The target is a peptidylprolyl isomerase from Ascomycota.

Target sequence: MGVTKQLISPGNGTDKPKQGDTITMEYTGTLYDANAPDNKGKQFDSSVGRGDFQTKIGVGQVIRGWDEGVLSADGGMTLGEKCRLTITGDYAYGSRGFPGLIPPNATLVFDVQLKGINSKMM

Starting minibinder sequence: ENFMLAYDDMSPAQRALYDKRMAELYKRFGHVGPVNPDAREFAKEAREFGEDMTREVRKLPPKNQ

Predicted structure:
Amino acid sequence: MGVTKQLISPGNGTDKPKQGDTITMEYTGTLYDANAPDNKGKQFDSSVGRGDFQTKIGVGQVIRGWDEGVLSADGGMTLGEKCRLTITGDYAYGSRGFPGLIPPNATLVFDVQLKGINSKMM
Amino acid sequence: ENFMLAYDDMSPAQRALYDKRMAELYKRFGHVGPVNPDAREFAKEAREFGEDMTREVRKLPPKNQ
């Protein structure tokens, strides 16, 4: 609803994370820009070169757009999948934003790859 | 009010400070972008860092302006 998913590269099609799983993700987050290629405006954060991000999914440790984008959007991600999540502000940082990085009510674009589900790695 | 300038609109001195402070942010807090902003005390510290950084960049009268 507040997150849409665009497939970039398919995963294995079978291994899907469940609520409470620990996932390993590579990500690059940019501000949405309707005039930019792939709607990817200014980059505000990326795991590339800094080590992959691990989190429990579906439990509110990450923004709602990630929880729903990973678990539900288009049937959920599978191991190895790369996708682009476009996340409206209410599913991201809301009216507070993140000073210095993310303006209030900003729509965000995350290019992500699901590299692991618990101990299973791509 | 306390919003960061677009990078393209920054002076060279503002960009240098911004780049330095962003490197410090990532070194201190690790992954920030995907983290739920309503998460506990840790997220508050990262947010305060961002506020301070923005204030510093916006006030900078660099010697080369």
């Amino acid at each position: 609803m507040g997150v849409t998913k665009q497939l970039i590269s398919p995963g294995n099609g079978t291994d899907k994370p469940k609520q409470g799983d620990t996932i390993t993700m590579e990500y690059t987050g940019t501000l949405y820009d309707a005039n930019a290629p792939d709607n990817k405006g200014k980059q505000f954060d990326s795991s590339v070169g800094r080590g992959d991000f691990q989190t429990k999914i579906g439990v509110g440790q990450v923004i709602r757009g990630w929880d729903e984008g990973v678990l539900s959007a288009d049937g959920g991600m599978t191991l190895g999948e790369k996708c682009r999540l476009t996340i409206t502000g209410d599913y991201a940082y809301g009216s507070r934003g993140f000073p210095g990085l993310i303006p209030p009510n900003a729509t965000l674009v995350f290019d992500v790859q699901l590299k692991g589900i618990n101990s299973k790695m791509m | 009010e306390n919003f960061m300038l677009a990078y393209d609109d920054m002076s060279p001195a503002q960009r240098a400070l911004y780049d330095k402070r962003m490197a410090e942010l990532y070194k201190r807090f690790g992954h920030v972008g995907p983290v739920n902003p309503d998460a506990r005390e840790f997220a508050k510290e990262a947010r305060e860092f961002g506020e301070d950084m923005t204030r510093e960049v916006r006030k900078l009268p660099p010697k080369n302006q």

Every structure and outcome here comes from comparing computed models of the complex, and none has been measured.

## Round 1: Histidine 31

In this model, H31->N appears to leave the binder worse at binding the target. H31 sits in the binder's central loop, where it hydrogen bonds to target Y27, R50 and the backbone of G51 and D52, and rests against Y27, S47 and F53. The asparagine variant cannot be placed with confidence, so its contacts are unknown. A shorter amide probably cannot span the same partners. H31 stays.

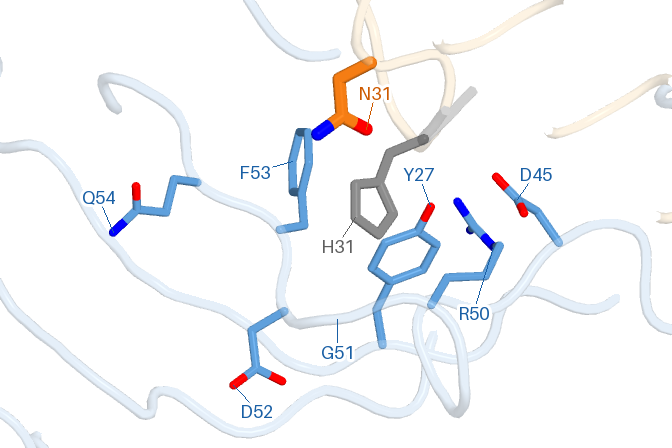
H31->N, with the old side chain in gray, the new one in orange, and target residues including Y27, R50 and F53 in blue. Throughout, dashed lines are the polar contacts of just the one model drawn; the description keeps to bonds found in a majority of the models.

## Round 2: Valine 32

With V32->H in place, predicted binding is weaker than for the running best. This loop valine touches target F98 while its backbone hydrogen bonds to D45 and Y93. No reliable arrangement emerges for histidine, but a larger, polar ring may fit poorly beside F98 and disturb those backbone bonds. Valine is kept.

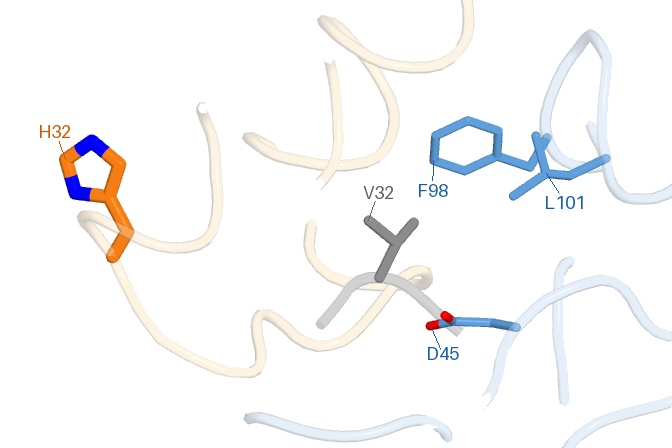
V32->H, laid onto the earlier design's pose, with target D45, F98 and L101.

## Round 3: Methionine 4

For M4->A, the computed verdict is neutral. M4, near the binder's N-terminus, lies against target G100. Alanine only grazes the stretch from G100 to P103, while binder L25 picks up contact with target F98. The methionine seems dispensable, though the replacement is not carried forward.

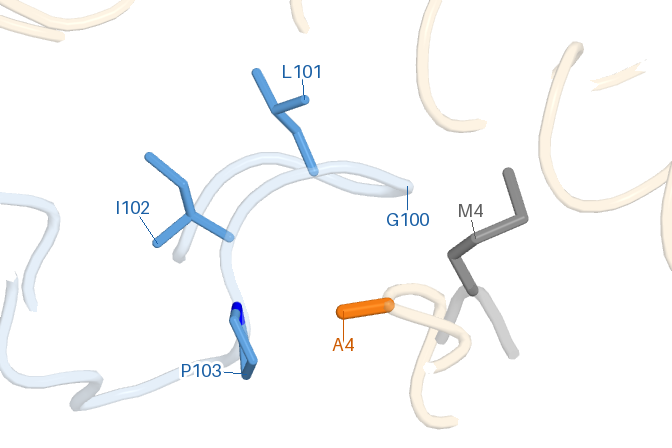
M4->A beside target G100, L101, I102 and P103.

## Round 4: Histidine 31 again

For the H31->F variant, the predicted affinity declines. Phenylalanine offers a ring but none of the nitrogens through which histidine bonds to target Y27, R50 and the nearby backbone, and the model finds no convincing placement. Read alongside the asparagine result, this suggests that the site wants ring shape and polarity together. H31 remains.

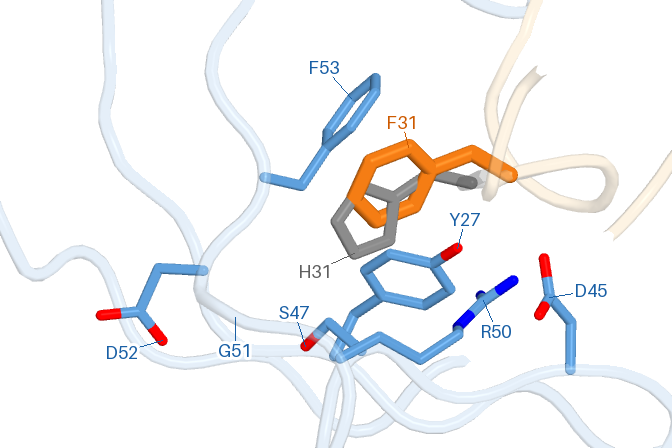
H31->F among target Y27, S47, R50 and F53.

## Round 5: Proline 34

The replacement P34->V appears, in the model, to weaken binding. The loop proline nestles among target Y27, F53 and W66 and makes a main-chain hydrogen bond with I63. How the valine variant sits is uncertain. Proline's compact ring and restricted backbone probably suit this aromatic pocket in a way that hydrophobicity alone cannot match, and it is retained.

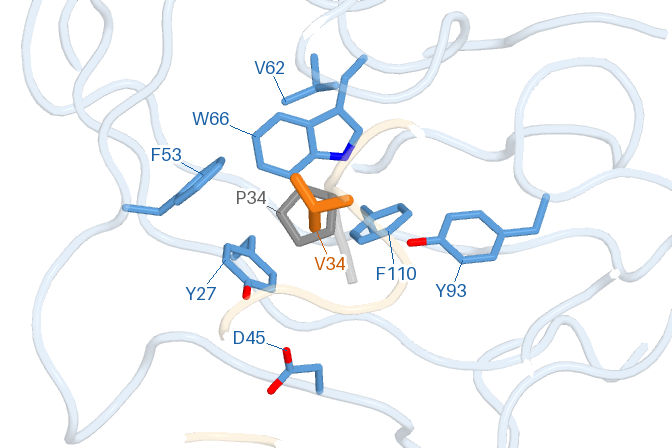
P34->V with target Y27, F53, W66 and F110.

## Round 6: Positions 3 and 34

With F3->Y and P34->D in place, binding is predicted to be far weaker than for the running best. Binder F3, in the N-terminal loop, touches target P104 beforehand, but the variant yields no trustworthy contacts. Burying a carboxylate in the proline's aromatic pocket is the likelier problem, although the two effects are not separated. Neither replacement is kept.

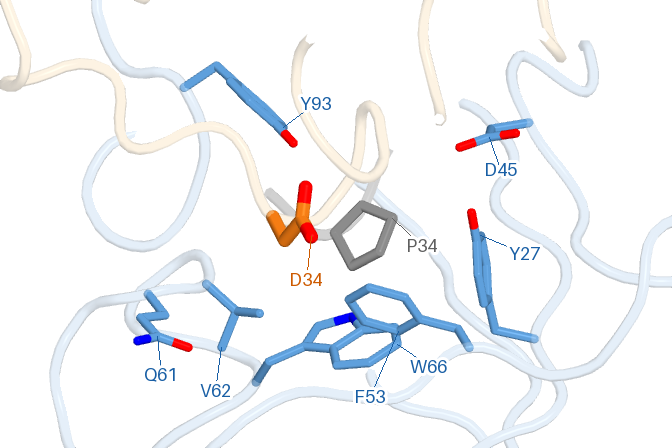
P34->D with target Y27, F53, W66 and Y93.

## Round 7: Arginine 47

For R47->F, the verdict is a large predicted gain. R47, on the binder's second helix, touches target P99 but holds its positive charge close to target R96. Phenylalanine removes that pairing and lies against Y93, R96, F98 and P99. Relief of repulsion and broader packing plausibly both help, outweighing a lost hydrogen bond from binder T54 to the target G100 backbone. This becomes the running best.

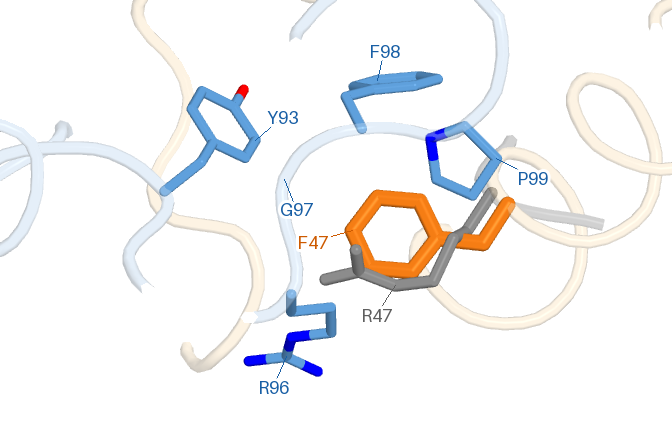
R47->F beside target Y93, R96, F98 and P99.

## Round 8: Phenylalanine 47

For the F47->Q variant, the modelled affinity falls steeply. Glutamine still reaches target R96 and P99 but gives up Y93 and F98. Elsewhere, binder Y7 loses target K42, and binder Y18 and M53 lose target G100. Since glutamine is also uncharged, phenylalanine's advantage seems to go beyond charge removal and to involve the ring's packing. F47 stays.

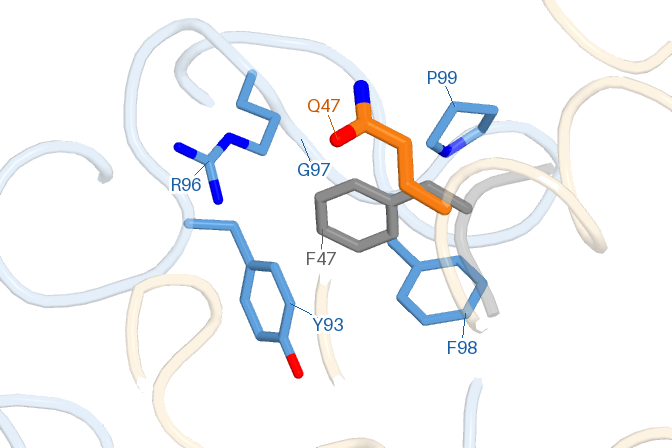
F47->Q beside target Y93, R96, F98 and P99.

## Round 9: Positions 36 and 46

In this model, N36->I with A46->S appears to leave the binder much worse at binding. Loop residue N36 lies along target G60, Q61 and V62, hydrogen bonding to the backbone there, while A46 on the second helix touches target F98. The variant has no dependable pose. Isoleucine removes a bonding amide and serine brings a hydroxyl to a nonpolar contact, so either could be responsible. Both are dropped.

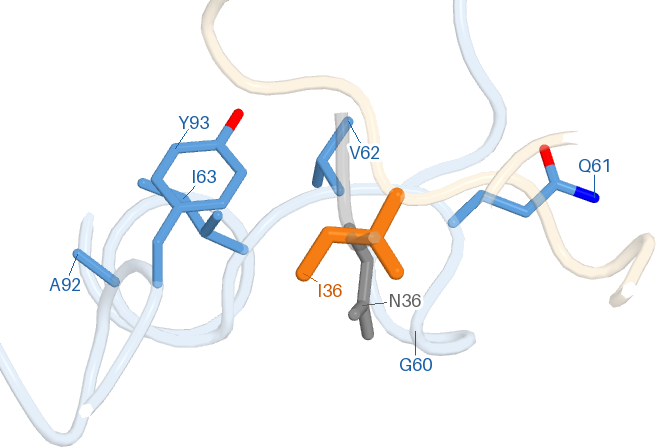
N36->I alongside target G60, Q61 and V62.

## Round 10: Positions 26 and 31

With Y26->K and H31->P in place, expected binding is far weaker than for the running best. Y26, on the binder's first helix, leans on target D45 and R50 and hydrogen bonds to the F44 backbone; lysine instead forms a salt bridge with D45. Proline at 31 still touches target Y27 and F53 but makes none of histidine's hydrogen bonds.

The binder also shifts, rearranging its contacts around target P99 and G100 and gaining a salt bridge from its D8 to target K42. The new charge pairs evidently do not compensate. A cost for losing H31 would fit the earlier rounds, but the lysine may share the blame. Neither is retained.

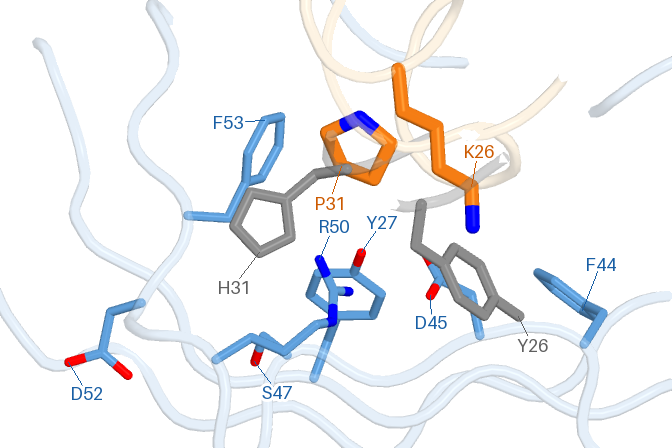
H31->P and Y26->K with target Y27, F44, D45, R50 and F53.

## Round 11: Glycine 33

G33->S comes out as a large predicted loss. The backbone of this loop glycine hydrogen bonds to target D45 and Y93. Serine keeps the Y93 bond, touches F44 and bonds to D45 through its hydroxyl, and binder Y26 gains a bond to D45 too. However, the backbone bonds from binder positions 32 and 33 to D45 disappear. Even a small side chain seems to disrupt this close main-chain approach, so glycine stays.

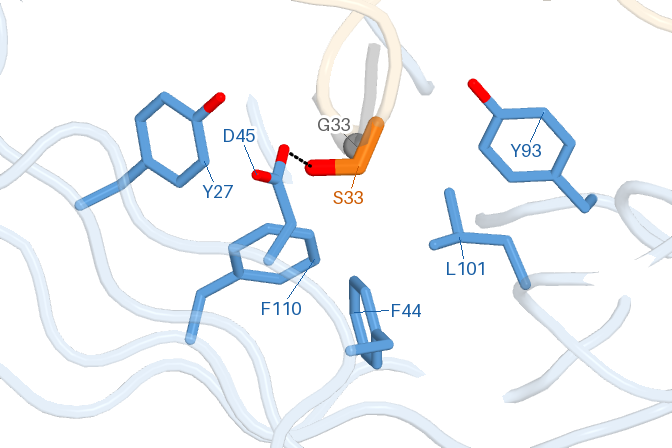
G33->S near target F44, D45 and Y93.

## Round 12: Tyrosine 26

For the Y26->F variant, the computed affinity holds steady. The ring still rests on target D45 and R50, while the hydrogen bond to the F44 backbone goes with the hydroxyl. That bond apparently contributes little. The running best is unchanged.

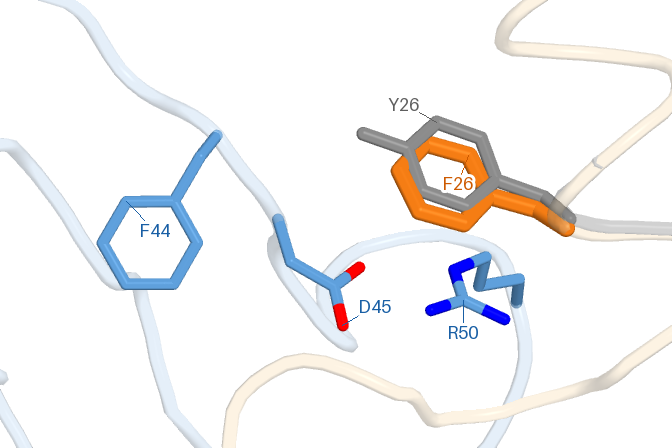
Y26->F with target F44, D45 and R50.

## Round 13: Positions 33 and 36

Together, G33->I and N36->V appear to make the modelled binding far worse. The prediction does not settle on a clear complex. Isoleucine could crowd the loop's approach to target D45 and Y93, and valine cannot reproduce asparagine's side-chain bond to the target G60 backbone. Their shares of the loss are unknown, and both are discarded.

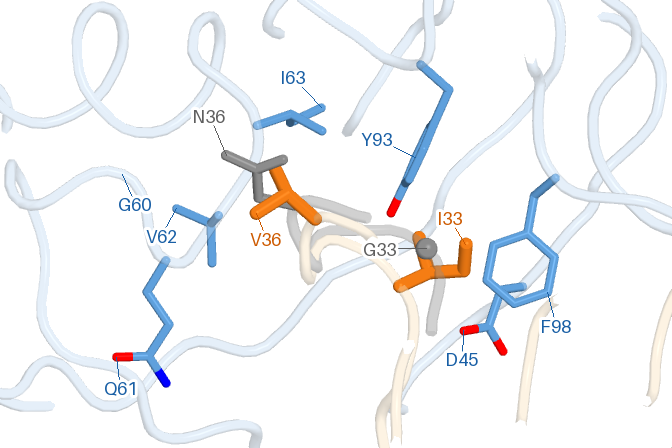
G33->I and N36->V with target D45, G60, Q61 and Y93.

## Round 14: Positions 26 and 54

With Y26->F and T54->I in place, predicted binding is stronger than for the running best. F26 again keeps the ring contacts with target D45 and R50. On the second helix, T54 only brushes target P99 and G100, whereas isoleucine sits against G100. The binder's N-terminus also gains contacts: F3 meets target P99 and makes a main-chain bond with G100, and M4 reaches target I102.

Because Y26->F alone is neutral, the gain probably comes from the larger, nonpolar side chain at 54, though that is not tested by itself. Both replacements are carried forward.

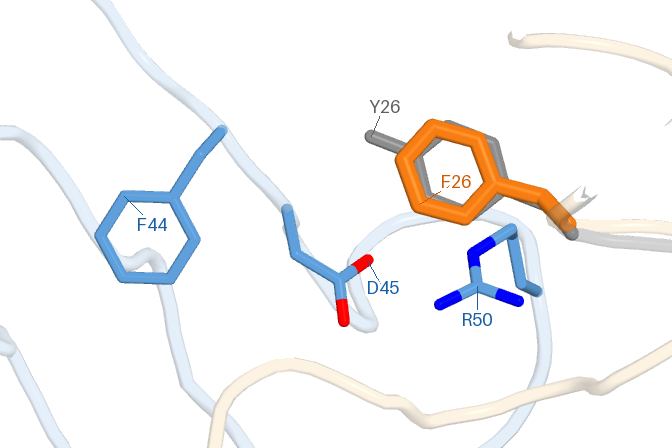
Y26->F beside target F44, D45 and R50.

## Round 15: Alanine 39

For A39->L, the computed verdict is a gain. This loop alanine scarcely reaches target G60 and Q61, while leucine is long enough to lie against Q61. Nearby, binder N36 adds contact with target G60 and a hydrogen bond to the V62 backbone. Binder P37 trades its packing against target R96 for a backbone hydrogen bond, and binder V35 loses target F53. The benefit may reflect both the leucine's contact and this resettling of the loop. L39 joins the running best.

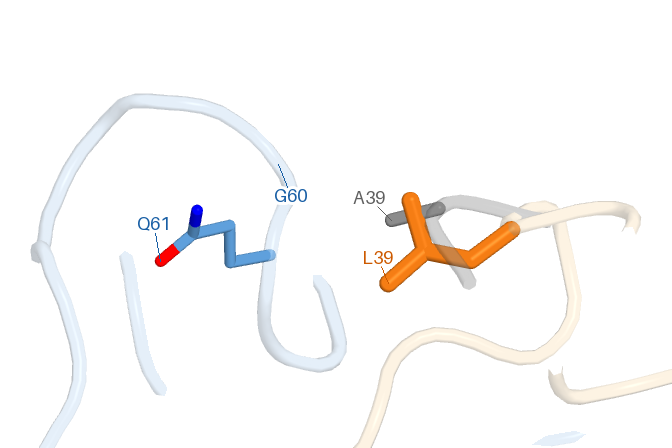
A39->L next to target G60 and Q61.

## Round 16: Glycine 30

For the G30->A variant, the predicted affinity is about the same. This loop position keeps its backbone hydrogen bond to target R50. Binder H31 loses its own bond to R50 and binder P34 loses contact with target F110, without evident cost. A methyl group seems tolerable here, but it is not adopted.

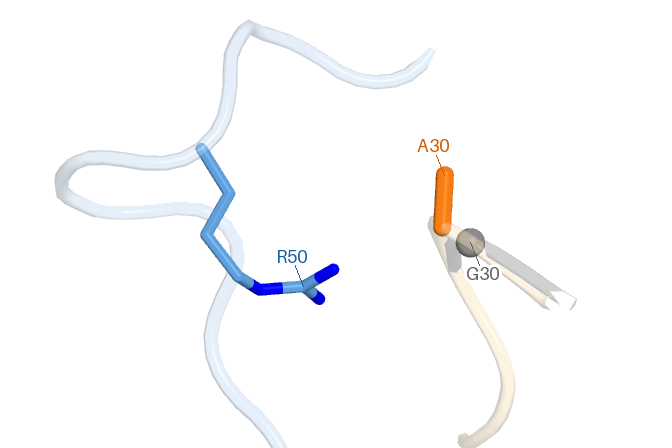
G30->A next to target R50.

## The overall best

The best design is that of round 15, carrying Y26->F, A39->L, R47->F and T54->I. It is predicted to bind far better than the start.

Final sequence: ENFMLAYDDMSPAQRALYDKRMAELFKRFGHVGPVNPDLREFAKEAFEFGEDMIREVRKLPPKNQ

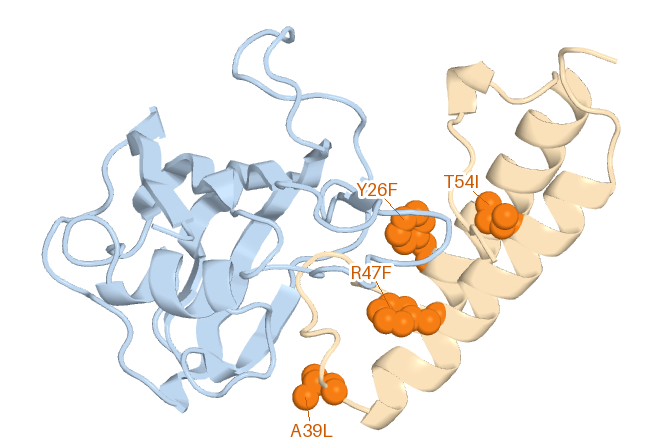
The final complex, with the target in pale blue, the binder in pale orange, and side chains that differ from the start as orange spheres.

## What this target wants

The predictions favor a binder whose central loop is left largely intact. That means histidine at 31 for its polar ring, valine at 32 and glycine at 33 for a close backbone approach to target D45 and Y93, and proline at 34 in the aromatic pocket. Binder N36 and A46 also look worth keeping, although they are only replaced in combination.

Around that core, the models reward nonpolar side chains that reach the target's loops. The clearest is phenylalanine at 47 against target Y93, F98 and P99, followed by leucine at 39 against Q61 and probably isoleucine at 54 against G100. Binder position 26 takes either tyrosine or phenylalanine, and positions 4 and 30 tolerate alanine.

The predictions argue against arginine or glutamine at 47, a side chain at 33, and trading away H31 or P34. An added hydrogen bond or salt bridge is not expected to help if it comes at the expense of the central loop's fit.